Student: The target is RelE, a bacterial addiction module toxin, and the binder is a nanobody.

Target sequence: MSRRIVFRPEAEDDVLEVRQWYESRRAGLGNEFGQAVDALMTRIGANPFLFQRVHLETRRAVLSDFPYAIYFRPTDDEIVVLAVHGRQDPSRWRTRA

Starting design: QVQLVESGGGLVQAGGSLRLSCAASGSIFSDYHFGWYRQAPGKQRELVAVITSSGRTDYADSVEGRSTISSDNAKNTVYLQLSSLKPEDTAVYYCNADLVEANDDAEDYDYWGQGTQVTVSS

Folding the sequences together gives this model.
Amino acid sequence: MSRRIVFRPEAEDDVLEVRQWYESRRAGLGNEFGQAVDALMTRIGANPFLFQRVHLETRRAVLSDFPYAIYFRPTDDEIVVLAVHGRQDPSRWRTRA
Amino acid sequence: QVQLVESGGGLVQAGGSLRLSCAASGSIFSDYHFGWYRQAPGKQRELVAVITSSGRTDYADSVEGRSTISSDNAKNTVYLQLSSLKPEDTAVYYCNADLVEANDDAEDYDYWGQGTQVTVSS
Repeated sequence: MSRRIVFRPEAEDDVLEVRQWYESRRAGLGNEFGQAVDALMTRIGANPFLFQRVHLETRRAVLSDFPYAIYFRPTDDEIVVLAVHGRQDPSRWRTRA
Repeated sequence: QVQLVESGGGLVQAGGSLRLSCAASGSIFSDYHFGWYRQAPGKQRELVAVITSSGRTDYADSVEGRSTISSDNAKNTVYLQLSSLKPEDTAVYYCNADLVEANDDAEDYDYWGQGTQVTVSS
């Protein structure tokens, strides 16, 4: 049985912010970003431990078509999504770990 | 493992242009997103431009319309063309390679060059 996926509020805000930015660049591009996040979350749900650990139990999955990564922590029964952001400053997601 | 070496920086007059190069060795180019970042004295490092492993490009608002990121897979090189340069573009520019399909607890997942200085005089 796969783990339940839970987005922290800050990670939901990350996704909305990035979707809005892409939509301002081109109509529909925000939806493409959201679909890429959903597809990567499906891969994470199938096997979260295949993804590189970047700090303590926090792991990182990179979107293939967008320069963003999903930061998450698997627990016994959940995959907790902490952040979705580009590689600018690693401390931005560590405060949410 | 990937090694990144930037070149093409230097002193240029405002309104001028520069092309920065990033030679990437030790990698399959399609495995990485490549990006250019910059850091001015006393400021945080900021994204300038990125090209994804699939070829999509994104630009920071501050350089939109006057910068182009591109890649030459045959030469394993990523380029950043900057035009209409302004004194506020003065910074050390860094090349970055970010591994897309990291599937192990590998020690490193991103790589940085040593940087190349760009100085824009008025």

How does it sit?

Tutor: Every structure and binding outcome here comes from computation, with nothing measured. Numbering is sequential along each chain, not by an antibody scheme. The binder's CDR1 and CDR2 cover target residues L63 to P67, and CDR2 also reaches the helix carrying W21 and Y22. CDR3 lies along the target's Q52, V54 and V62, and its acidic side chains pair with target R43, R60 and R87.

Student: What does the binder mutant Y59W/A102D do?

Tutor: Computed binding holds level, so the starting design remains the running best. In CDR2, W59 rests against target R25 and hydrogen-bonds to it through its backbone. In CDR3, D102 trades contact with target Q52 for F51 and a salt bridge to R43. The new contacts bring no net gain.

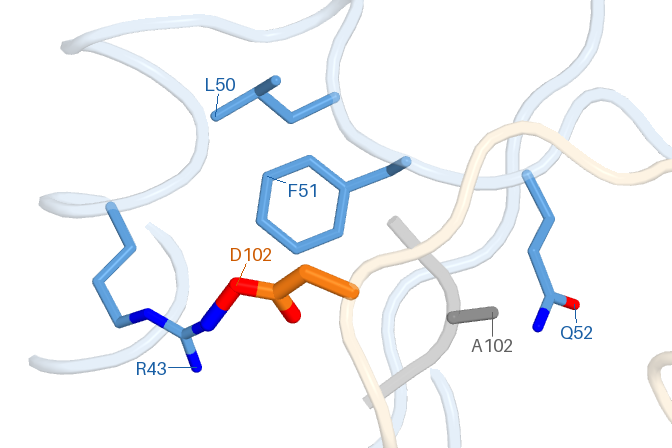
A102D near target R43, F51 and Q52, with the old side chain gray, the new one orange and target residues blue. In every panel, a dashed line is a polar contact in that particular model; the discussion ignores those that don't recur across predictions.

Student: And S54V/D110P?

Tutor: It is predicted to impair binding. Valine at CDR2 position 54 touches target D65 but cannot keep serine's hydrogen bond, while proline in CDR3 gives up the salt bridge to target R87. Either could be responsible.

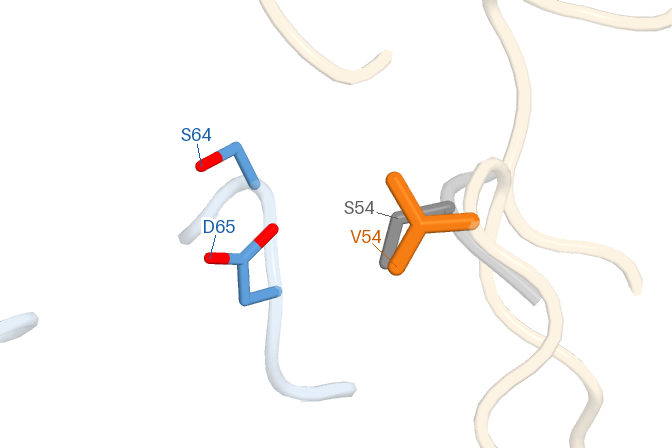
S54V beside target S64 and D65.

Student: What about S53V?

Tutor: Computed binding goes up, making this the running best. The CDR2 serine only grazed target S64, whereas valine sits against it, probably filling a small gap.

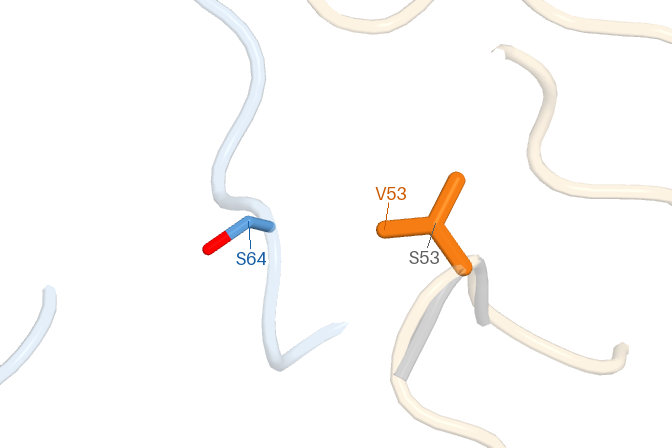
S53V beside target S64.

Student: Keeping that, what does S54A do?

Tutor: Predicted binding is about the same, so it is not adopted. Alanine still touches target D65, and serine's hydrogen bond to it appears dispensable.

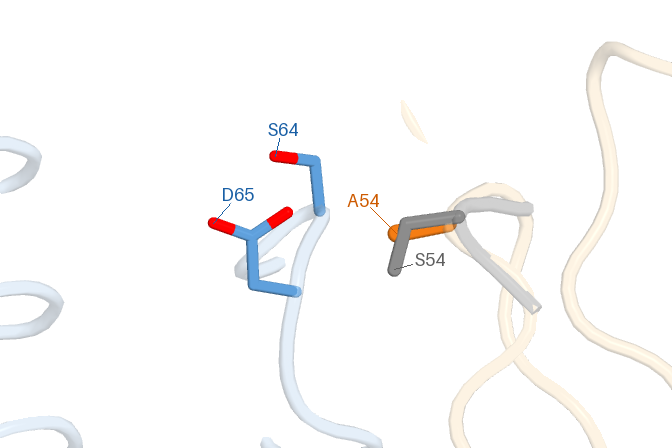
S54A beside target S64 and D65.

Student: How does D98Q/Y109S fare?

Tutor: Computed binding hardly moves, and the running best stays. In CDR3, Q98 exchanges salt bridges to target R60 and R87 for contact with V62. S109 replaces the ring's packing with hydrogen bonds to target Q52 and R60. Binder D110 picks up R60, which may compensate.

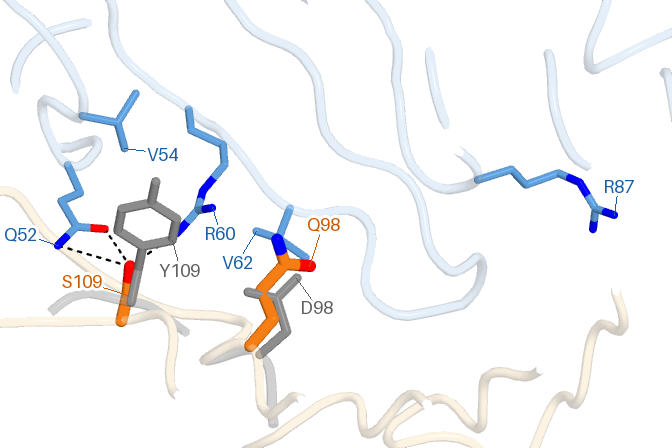
Y109S/D98Q among target Q52, V54, R60, V62 and R87.

Student: And Y109D/D110E?

Tutor: Computed binding goes down sharply. D109 forms a salt bridge with target R60 but leaves V54, and E110 still pairs with R87. Elsewhere, binder T52, V53 and V100 lose packing contacts, so the pair may unsettle the wider fit.

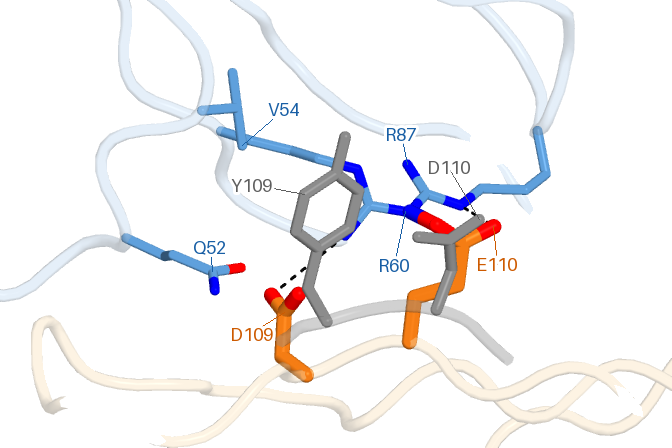
Y109D/D110E among target Q52, V54, R60 and R87.

Student: What happens with D58L?

Tutor: Here it is predicted to impair binding. The CDR2 leucine keeps contact with target W21 and P67 and adds Y68, but loses Y22, including a hydrogen bond. In this setting, the exchange seems unfavorable.

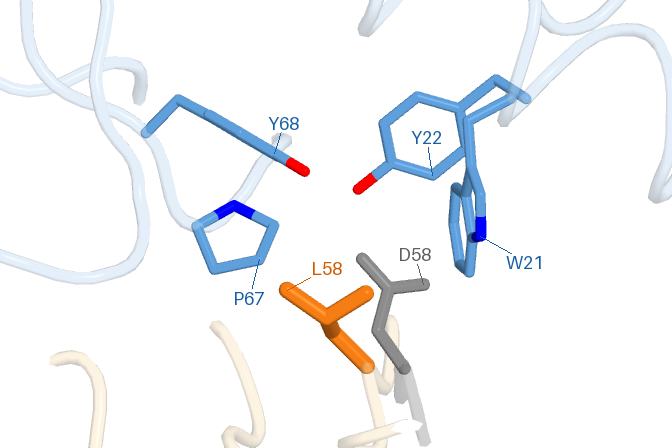
D58L among target W21, Y22, P67 and Y68.

Student: What about H33Q/T52S?

Tutor: Predicted binding falls steeply, and the binder can no longer be placed reliably. H33 in CDR1 had hydrogen-bonded to the backbone of target L63 and touched S64, while T52 in CDR2 lay against F66 and P67. They may anchor this loop together, but their effects cannot be separated.

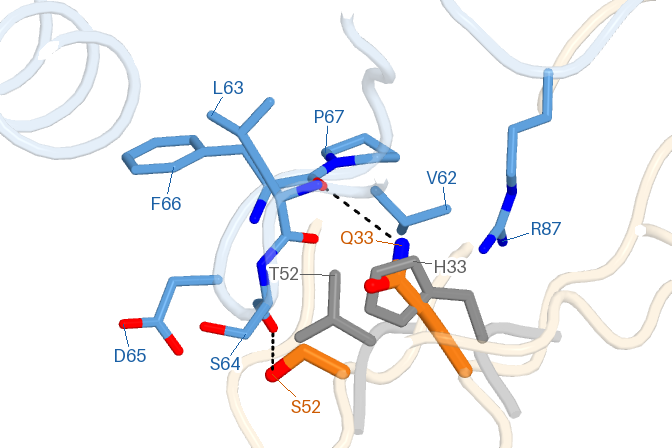
H33Q/T52S along target V62 to P67, with R87.

Student: And R56L/A102G?

Tutor: Computed binding goes down. Leucine in CDR2 still touches target F66, but cannot make arginine's salt bridge to E32 or hydrogen bond to the D65 backbone. G102 also loses contact with target Q52, so both mutations are suspects.

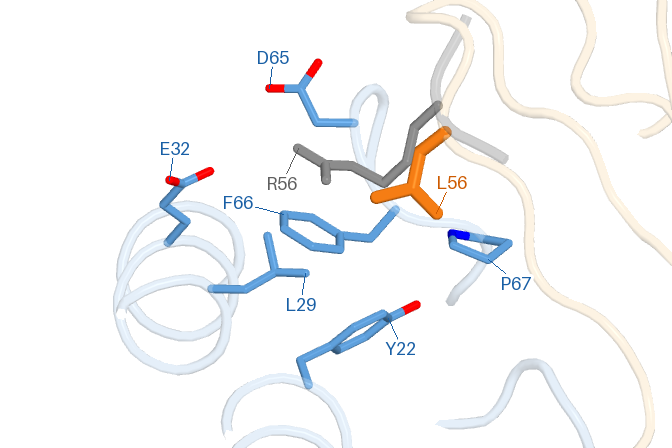
R56L near target E32, D65 and F66.

Student: What does V53Y do?

Tutor: It is predicted to impair binding severely. Tyrosine only brushes target S64, and binder V100 loses target V62. The ring probably cannot fit where valine does.

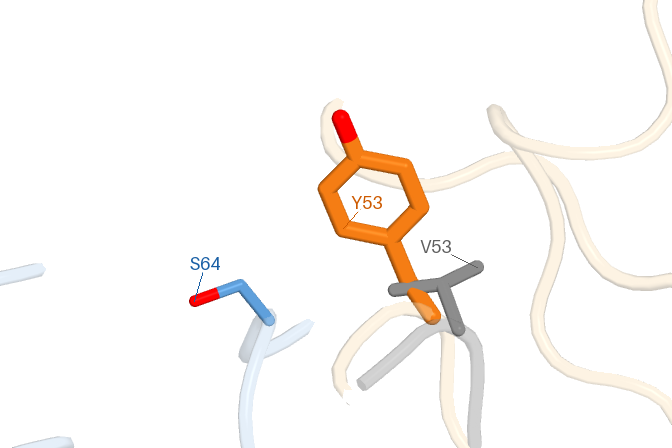
V53Y beside target S64.

Student: How about V53S/N103G?

Tutor: Computed binding drops. Restoring serine gives up the snug contact with target S64, which may be explanation enough. CDR3 position 103 only skims target L50, F51 and Q52 with either residue.

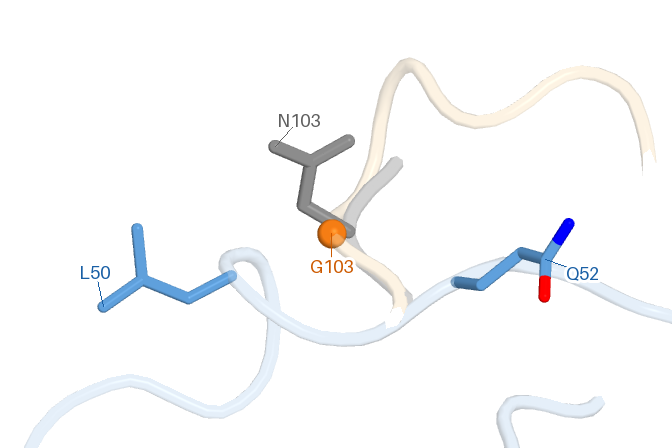
N103G near target L50 and Q52.

Student: And S54G/D58L?

Tutor: Predicted binding goes down a long way. G54 lets go of target D65, and L58 meets Q88 instead of W21, Y22 and P67. Binder V53, V100 and A106 lose contacts too, suggesting a shifted pose. Since D58L alone costs less, glycine probably adds to the damage.

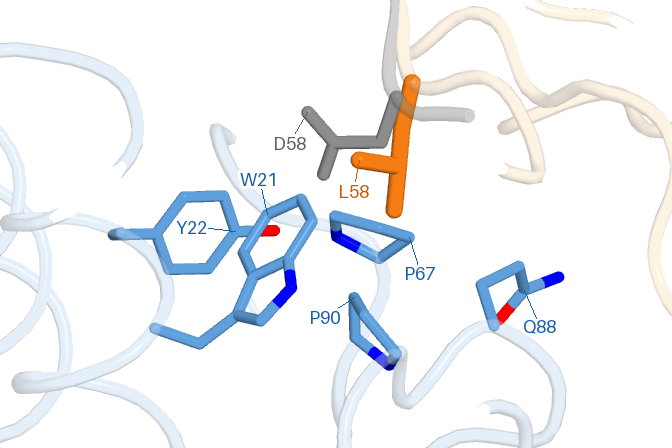
D58L with target W21, Y22, P67, Q88 and P90.

Student: What comes of S54A/A106D?

Tutor: It is predicted to improve binding and becomes the running best. A54 touches target D65, and D106 keeps the backbone hydrogen bond to target Q52. The backbones of binder A102 and N103 now bond to Q52 too, and framework Y37 bonds to target R87. Because S54A alone was neutral, A106D probably drives the gain, perhaps by settling CDR3.

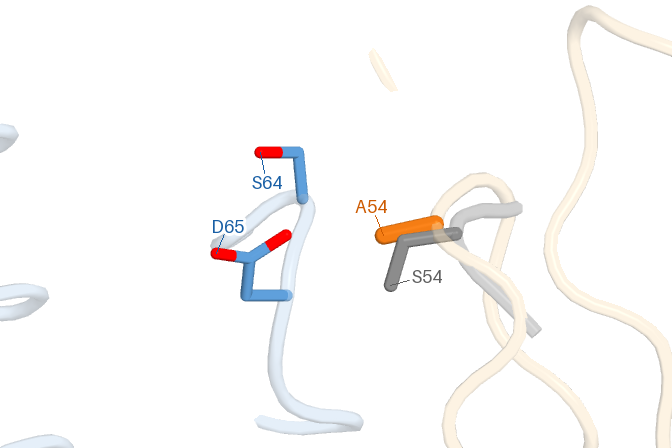
S54A beside target S64 and D65.

Student: From there, what does D58Y do?

Tutor: Computed binding goes down heavily. Tyrosine touches target Y22, F66 and P67, but loses W21 and the hydrogen bond to Y22. The ring may be too bulky for this spot.

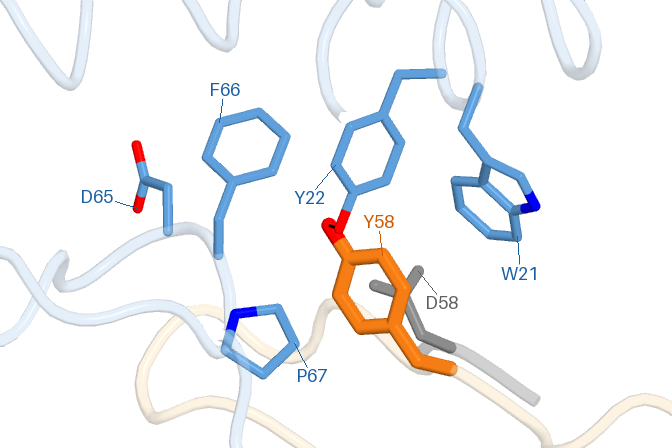
D58Y among target W21, Y22, F66 and P67.

Student: And I28N/D58L?

Tutor: Computed binding goes up, and both mutations join the running best. CDR1 position 28 makes no lasting contact with either residue. L58 lies against target W21 and P67, again without the Y22 bond, and binder V100 regains target S64. D58L alone hurt earlier, so I28N or the intervening mutations may matter; the contacts don't settle it.

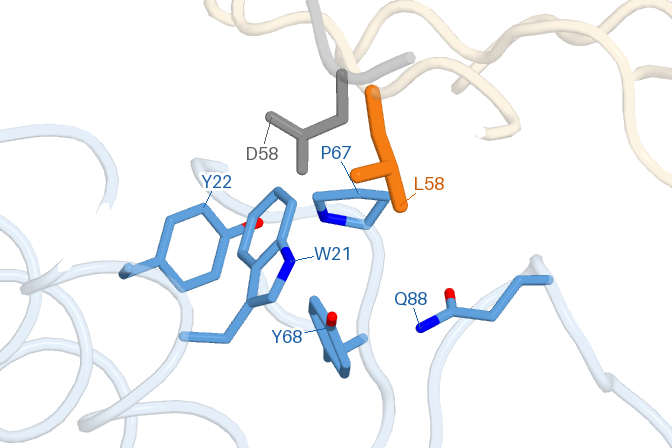
D58L near target W21, Y22 and P67.

Student: What about N103Q/Y109W?

Tutor: This mutant is predicted to impair binding greatly. W109 touches target Q52, V54 and R60 as tyrosine did, but binder residues 102 and 103 lose their backbone bonds to Q52, and D98 loses target R87. Binder D104 and D105 make new contacts, suggesting that CDR3 rearranges unfavorably.

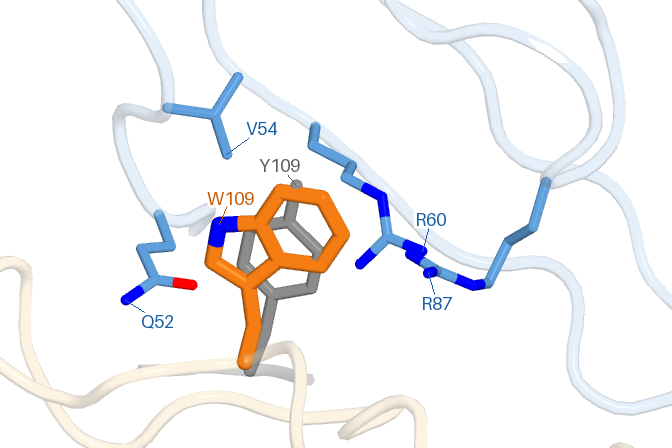
Y109W among target Q52, V54, R60 and R87.

Student: How does A54N fare?

Tutor: Computed binding is essentially unchanged, so alanine stays. Asparagine hydrogen-bonds to target D65 and the S64 backbone, but such bonds again seem to add little, perhaps because they only replace bonds to water.

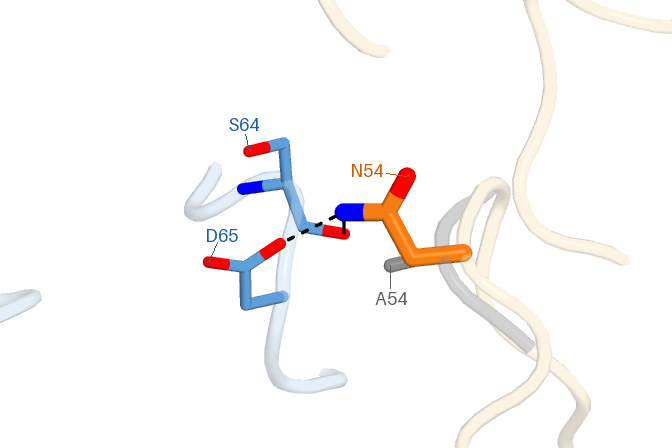
A54N beside target S64 and D65.

Student: And N103G/D110E?

Tutor: Predicted binding drops substantially. G103 loses the backbone bond to target Q52, while E110 keeps the salt bridge to R87. Glycine may loosen the loop, or the longer acid may displace it; neither mutation appears alone.

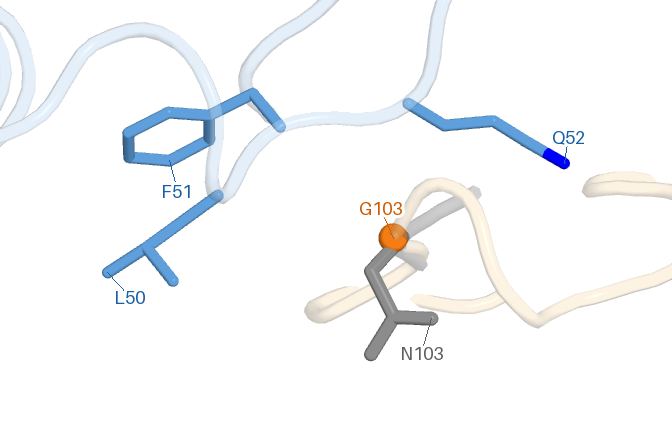
N103G near target L50, F51 and Q52.

Student: Which design is best overall, and what does this target want?

Tutor: The best carries I28N/S53V/S54A/D58L/A106D. Its predicted binding is far better than the starting design's, and its interface is modelled with confidence.

Final design: QVQLVESGGGLVQAGGSLRLSCAASGSNFSDYHFGWYRQAPGKQRELVAVITVAGRTLYADSVEGRSTISSDNAKNTVYLQLSSLKPEDTAVYYCNADLVEANDDDEDYDYWGQGTQVTVSS

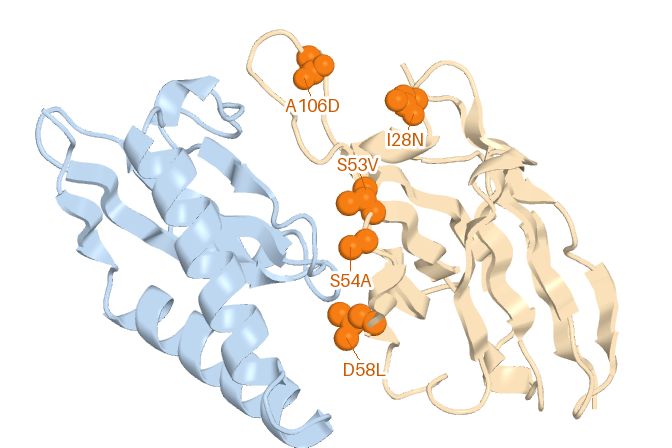
The final complex, with the target pale blue, the binder pale orange and side chains that differ from the start as orange spheres.

Tutor: Around the target's L63 to P67 loop, the predictions favor a close fit: binder H33 and T52 retained, compact valine at 53, and alanine, serine or asparagine at 54. They favor keeping R56, which reaches target E32. At binder position 58, beside target W21 and P67, aspartate or leucine can serve, depending on the surrounding sequence.

In CDR3, they favor aspartate at 106 and a backbone that hydrogen-bonds to target Q52 through A102, N103 and D106. Binder Y109 covers target V54 and R60, while acidic D98, E101, D104 and D110 meet the target's arginines, though salt bridges alone do not ensure better computed binding.

The predictions argue against tyrosine at binder positions 53 and 58. Glycine substitutions and replacements of D110 also warrant caution, although they appear only alongside other mutations.